Biochemist: The target is the Large polyvalent protein associated domain-containing protein from Neisseriaceae.

Target sequence: MQANIYTIPVKFDIWDTQYTITDHGDSLSIECPRRQYERGNSQSWGLGYYTETVTHPNQIALIRKMAESGRAGLLSKNSMACFSVEEVIFGLPNAYGWTPEDFD

Starting minibinder: MENFDGLNLNPPENARLLESLLYRLIRLAAEKGPASEESRELRRAIFDFAHRYMEPEEKRAVFQRVFP

This is the structural model for those sequences.
């Protein structure tokens, strides 16, 4: 069984980068770009990417919804709520109890 | 209070601040709704702080404690 791969392009300050989502079915592997303005001391300036693994079923469904839409985030059907790509990946709409049916 | 410019905390202090901010966000979303402008503004401030001062593993550890 082959994994689906999605990309979500984003712009951090003045440079373009992307999230890469590999959908394994019951888990996601997400290659996340580091933010450009992180300091280089104990903070990893310009190190490129880090990997997140997601296994919570509703969180997978929400990220899948975002990836299929091609949008860098989720917008509720009534347009009252907007979640950025990072807010979605770090689990905020899932924590609020939102499901894919709540979003466009 | 949501202005974190010039803040110079060590990693354990950063983690405690993020955790406290996430609990504040939970309370605010319960009072005003997660779609409220107040909730959106606080979310933005929280992620700006975490992006500037925390490594990804530090952020994830806090998020997992608050949102298990």
């Amino acid at each position: 069984m082959q994994a689906n791969i999605y990309t979500i392009p984003v712009k951090f300050d003045i440079w373009d980068t992307q999230y890469t989502i590999t959908d394994h079915g019951d888990s996601l592997s997400i290659e996340c770009p580091r933010r450009q303005y992180e300091r280089g001391n104990s903070q990893s300036w310009g190190l490129g990417y880090y990997t997140e693994t997601v296994t919570h079923p509703n969180q997978i469904a929400l990220i899948r919804k975002m990836a299929e839409s091609g949008r860098a985030g989720l917008l509720s059907k009534n347009s009252m709520a907007c979640f950025s790509v990072e807010e979605v990946i770090f689990g905020l709409p899932n924590a609020y109890g939102w499901t894919p049916e709540d979003f466009d | 209070m949501e202005n974190f410019d010039g803040l110079n905390l060590n990693p354990p202090e950063n983690a405690r601040l993020l955790e406290s901010l996430l609990y504040r966000l939970i309370r605010l979303a319960a009072e005003k709704g997660p779609a409220s402008e107040e909730s959106r503004e606080l979310r933005r401030a929280i992620f700006d702080f975490a992006h500037r001062y925390m490594e990804p593993e530090e952020k994830r550890a806090v998020f997992q404690r608050v949102f298990p």

Structural biologist: All structures and binding outcomes here are computed predictions rather than measurements.

Biochemist: What does mutating binder Arg44 to Lys do?

Structural biologist: Predicted binding is essentially unchanged. Arg44, in helix 2, only grazes target Glu87. Lysine keeps the charge, though this variant cannot be placed reliably.

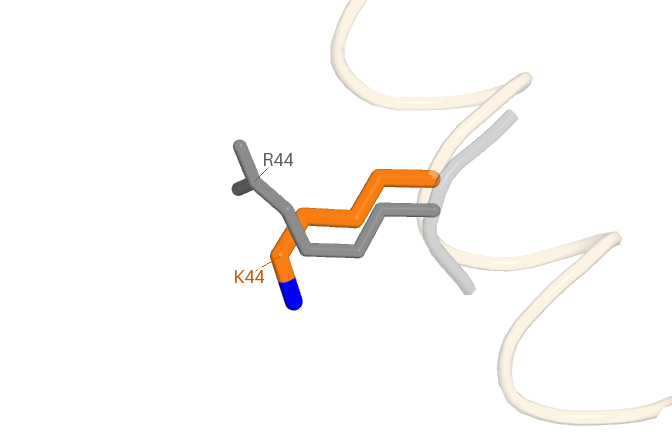
Arg44 to Lys, with no target residue near enough to draw; close-ups show old side chains gray, new ones orange and target residues blue. In every panel, a dashed line is a polar contact in that particular model; some don't hold up in repeat predictions, and the text doesn't count them.

Biochemist: And Pro34 to Val, Arg43 to Tyr, Asp48 to Arg and Arg52 to Tyr together?

Structural biologist: They are expected to reduce affinity. In the incumbent, still the starting design, Arg43 forms a salt bridge with target Glu87, which tyrosine cannot do. But the new pose is uncertain and no mutation is isolated.

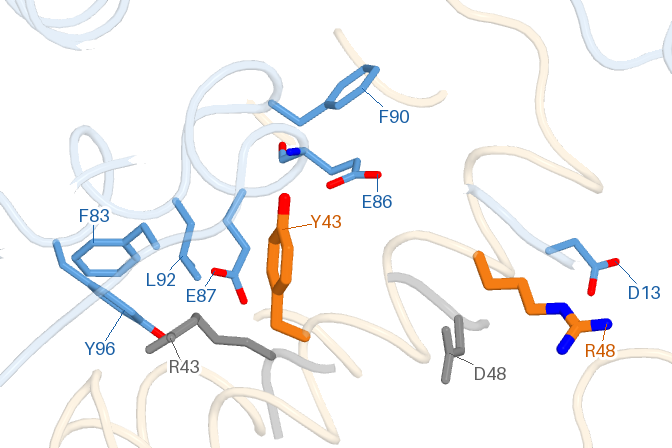
Arg43 to Tyr and Asp48 to Arg, with target Phe83, Glu86 and Glu87.

Biochemist: Ala29 to Gly, Ala35 to Leu, Arg43 to His and Phe63 to Tyr?

Structural biologist: This variant is predicted to bind worse. Binder Ala29, Ala35 and Phe63 normally rest against target Tyr96, Ala81 and Phe90, respectively. With no dependable pose, any of the mutations could be responsible.

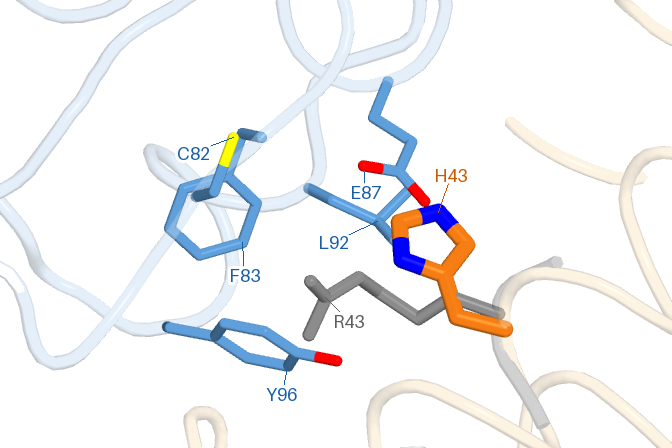
Arg43 to His, overlaid on the incumbent's pose, with target Cys82 and Glu87.

Biochemist: What about Arg43 to Tyr alone?

Structural biologist: That is predicted to weaken binding. Besides its salt bridge, this helix 2 arginine hydrogen-bonds to the target's Cys82 backbone and lies against Phe83 and Leu92. Tyrosine's placement is unclear, but a neutral ring probably cannot do all those jobs.

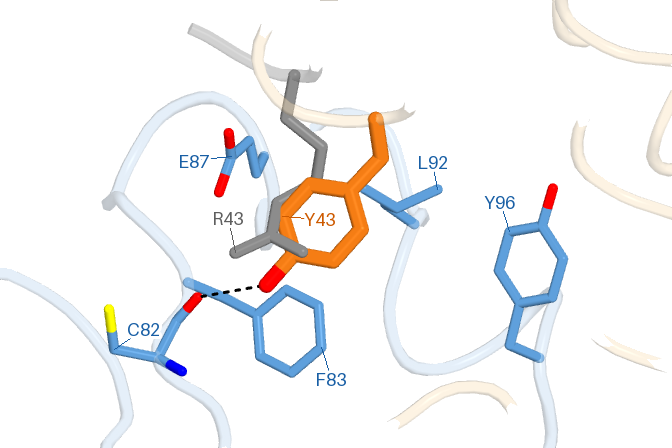
Arg43 to Tyr, with target Cys82, Phe83 and Glu87.

Biochemist: Pro56 to Leu?

Structural biologist: Affinity is expected to fall. Pro56 sits early in helix 3, against target Arg34 and Tyr50. Its compact, rigid ring may suit that spot, though the leucine model is too uncertain to tell.

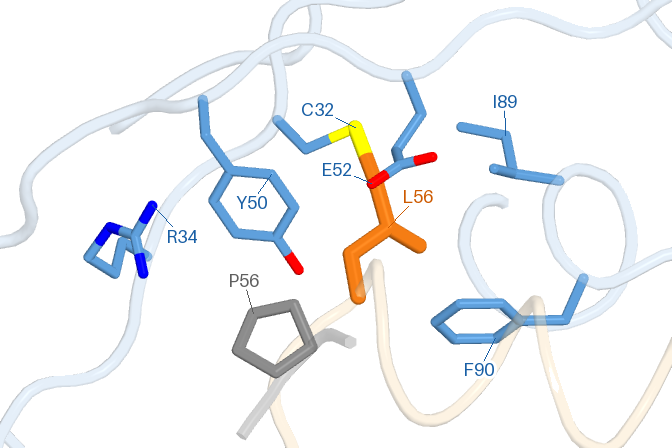
Pro56 to Leu, with target Arg34 and Tyr50.

Biochemist: Asp48 to Gly, Pro56 to Arg, Arg60 to Ile and Phe67 to Met?

Structural biologist: The set is predicted to bind worse. Isoleucine cannot reproduce Arg60's salt bridge with target Glu52, and Arg56 might repel target Arg34. Both are guesses, given combined mutations and an unresolved pose.

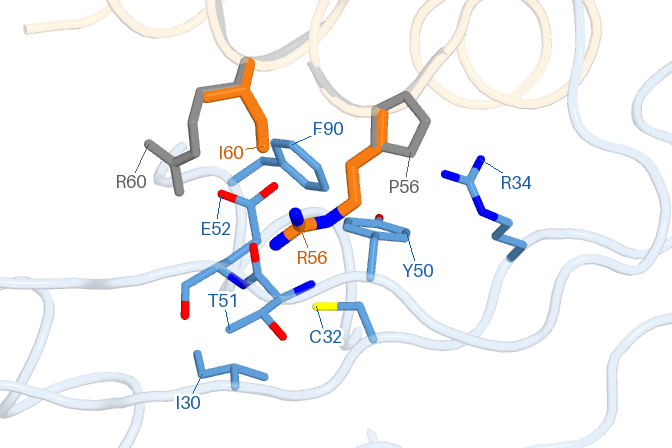
Pro56 to Arg and Arg60 to Ile, overlaid on the incumbent's pose, with target Arg34, Tyr50 and Glu52.

Biochemist: Ala35 to Ile, Phe47 to Arg, Arg52 to Thr and Glu55 to Tyr?

Structural biologist: Weaker binding is predicted. The mutations remove Phe47's ring, which lies on target Glu86, Glu87 and Phe90, and Glu55's charge, which pairs with target Arg34. Either might matter, but no clear arrangement emerges.

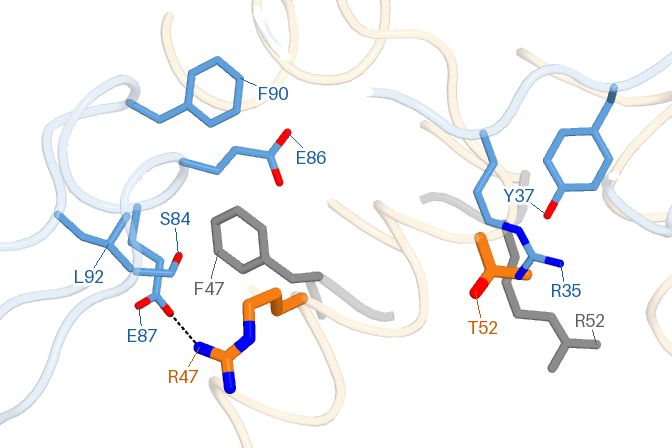
Phe47 to Arg and Arg52 to Thr, with target Tyr37, Glu87 and Phe90.

Biochemist: Pro34 to Tyr?

Structural biologist: Expected affinity stays about level. This loop proline contacts target Tyr96 and Trp98. Another ring brings no apparent advantage, and its position is uncertain.

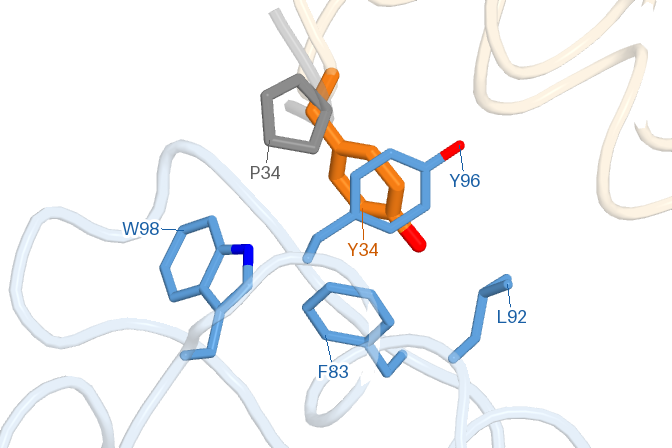
Pro34 to Tyr, with target Tyr96 and Trp98.

Biochemist: Leu25 to Val, Arg43 to Glu, Arg52 to Glu and Pro56 to Lys?

Structural biologist: Together they are predicted to weaken binding. Glu43 could repel target Glu87, and Val25 may fall short of target Leu92, which Leu25 touches. There is no trustworthy pose to check either idea.

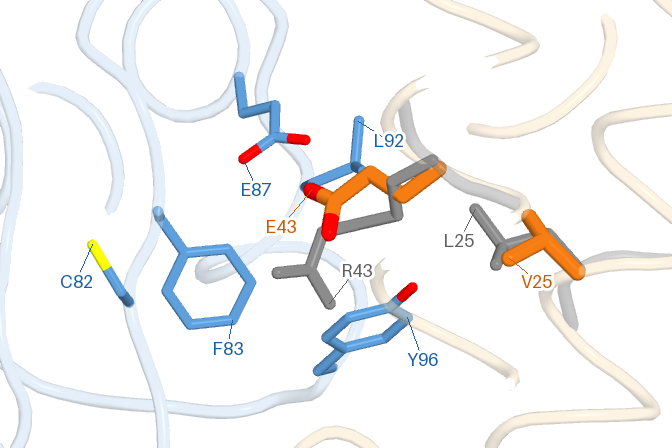
Arg43 to Glu and Leu25 to Val, overlaid on the incumbent's pose, with target Glu87 and Leu92.

Biochemist: Arg43 to Ile, Phe47 to Met, His51 to Lys and Met54 to Trp?

Structural biologist: These are expected to reduce affinity. They replace much of helix 2's contact face, including His51, which hydrogen-bonds to target Arg35 and Glu86. The new contacts and each mutation's share remain unknown.

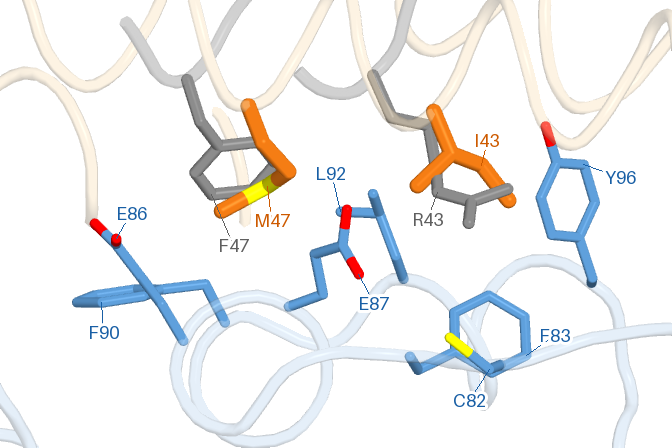
Arg43 to Ile and Phe47 to Met, with target Glu86, Glu87 and Phe90.

Biochemist: Arg43 to Asp by itself?

Structural biologist: It is predicted to bind worse. The pose is doubtful, but a short acid seems a poor partner for target Glu87. As with tyrosine, losing arginine's charge and reach is the likely cost.

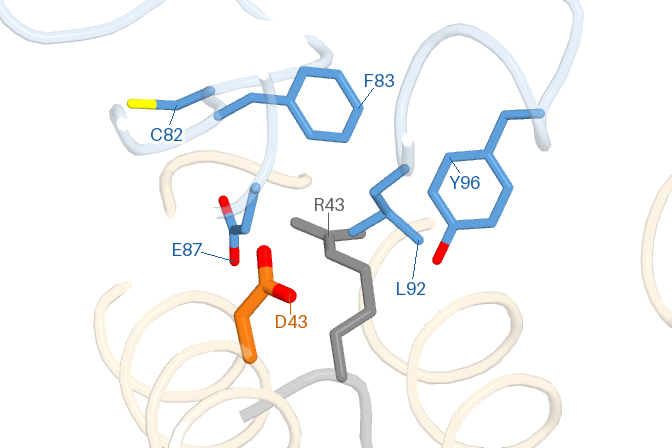
Arg43 to Asp, with target Cys82 and Glu87.

Biochemist: Pro34 to Leu?

Structural biologist: This is predicted to strengthen binding greatly, and the variant becomes the incumbent. Leucine keeps the contact with target Tyr96 and trades Trp98 for Phe83 and Leu92. The pose shifts, bringing binder Phe63 against target Gly91 and binder Phe67 against Tyr96. Since tyrosine brought no gain, a branched aliphatic shape probably fits this hydrophobic patch better than a ring.

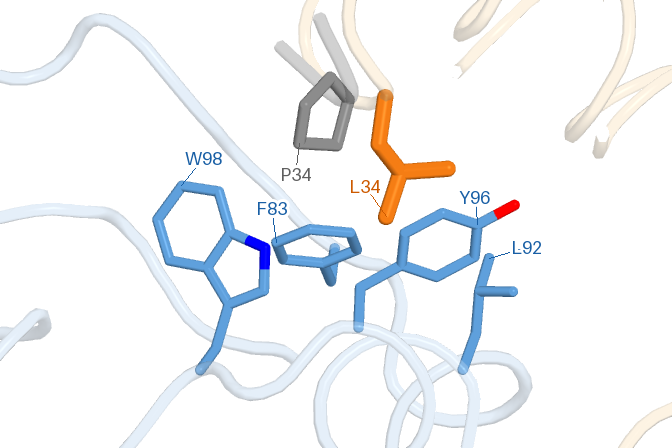
Pro34 to Leu, with target Phe83, Leu92, Tyr96 and Trp98.

Biochemist: On that incumbent, Asp5 to Glu, Ser20 to Arg, Tyr23 to Arg and Ala30 to Arg?

Structural biologist: No real change in affinity is expected, so the incumbent stays. Glu5 only brushes target Arg39, and the helix 1 positions make no lasting target contact before or after.

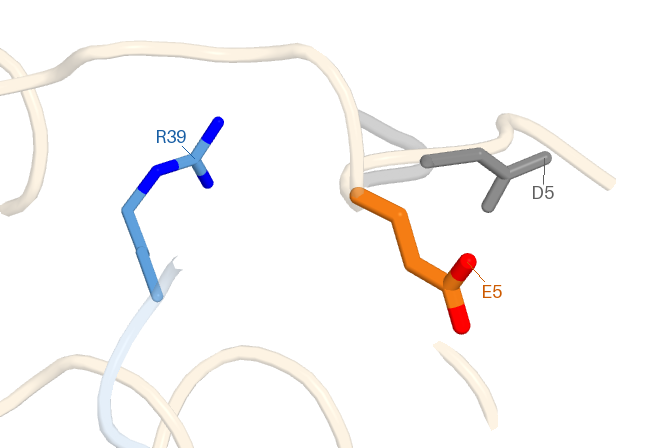
Asp5 to Glu beside target Arg39, with the earlier binder overlaid on the new pose.

Biochemist: Ser20 to Glu, Glu31 to Arg, Lys59 to Met and Gln64 to Arg?

Structural biologist: They are expected to enhance affinity, and all carry forward. Met59 lies on target Phe90 as lysine did, perhaps more comfortably without a charge. Arg64 skims target Thr53, while positions 20 and 31 stay off the interface. Binder Arg60 gains packing against target Glu52, and binder Phe63 leaves target Gly91 and Leu92. No single mutation can take the credit.

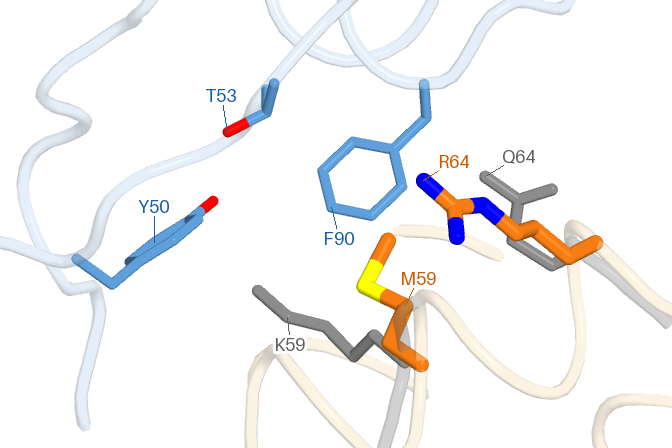
Lys59 to Met and Gln64 to Arg, with target Thr53 and Phe90.

Biochemist: Phe47 to Leu?

Structural biologist: That is predicted to weaken binding, so Phe47 stays. Leucine still touches target Glu87 but loses Glu86 and Phe90, and binder Leu25 parts from target Leu92. The broad ring seems necessary to span this surface.

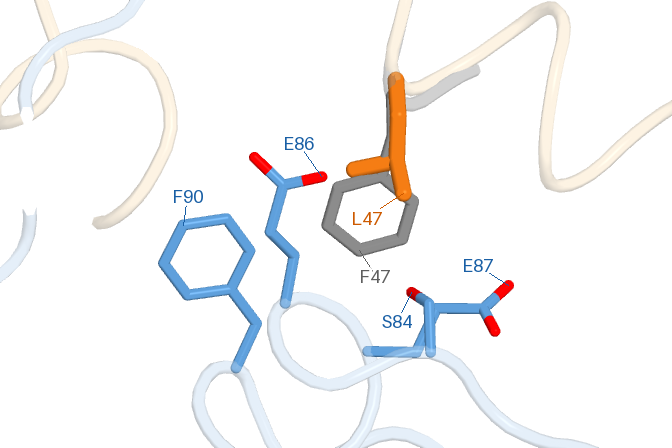
Phe47 to Leu, with target Glu86, Glu87 and Phe90.

Biochemist: Asn14 to Ala?

Structural biologist: The variant is predicted to bind better and takes over as incumbent. Neither residue consistently touches the target, so contacts do not explain this. Alanine favors helices and may steady helix 1.

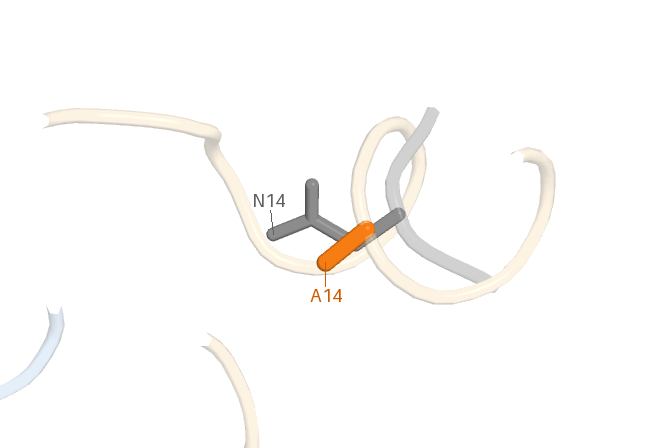
Asn14 to Ala, with no target residue near enough to draw.

Biochemist: Phe63 to Arg?

Structural biologist: Predicted binding is about the same, and the incumbent stands. Arginine still lies on target Phe90, adding a hydrogen bond to its backbone and a salt bridge with target Glu52. Binder Asp48 pairs with target Arg35 and binder Phe67 reaches Phe90, but His51 loses its hydrogen bond to target Glu86. Gains and losses may cancel.

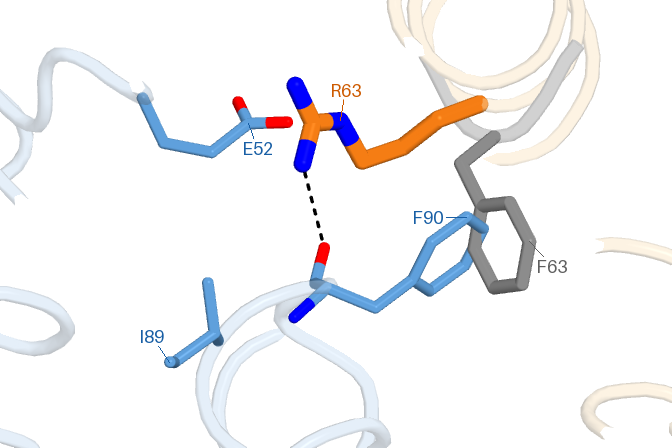
Phe63 to Arg, with target Glu52 and Phe90.

Biochemist: Which design comes out best overall?

Structural biologist: The one carrying Ala14, Glu20, Arg31, Leu34, Met59 and Arg64. It is predicted to bind far better than the start, with a confidently modelled interface.

Final sequence: MENFDGLNLNPPEAARLLEELLYRLIRLAARKGLASEESRELRRAIFDFAHRYMEPEEMRAVFRRVFP

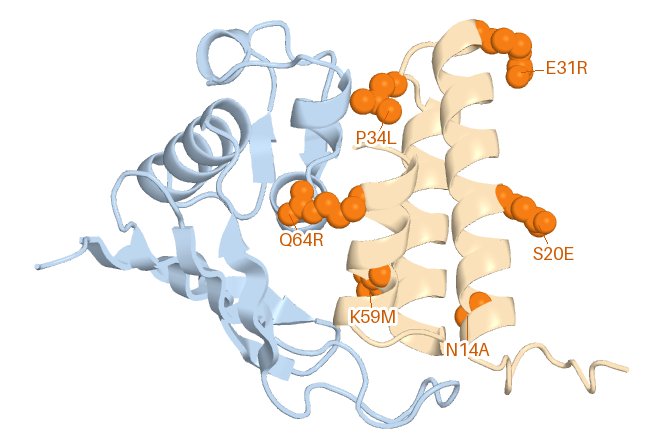
The final complex, with the target pale blue, the binder pale orange and side chains that differ from the start as orange spheres.

Biochemist: What does this target want from a binder?

Structural biologist: The predictions favor hydrophobic cover for the target's Phe83, Phe90, Leu92 and Tyr96. On the binder, that means leucine at 34 and phenylalanine at 47, supported by Leu25, Ala29, Met59 and Phe67. Position 63 accepts phenylalanine or arginine against target Phe90.

They also favor a long, positive side chain at 43, with arginine reaching the target's Glu87 and Cys82 backbone, and proline at 56 against target Tyr50. Around these, the final model pairs binder His51 with target Glu86, binder Arg60 with target Glu52, and binder Glu55 and Glu58 with the target's Arg34 and Arg39 loop, though those pairings are not tested singly.

The predictions argue against tyrosine or aspartate at 43 and leucine at 47 or 56, and show no benefit from tyrosine at 34.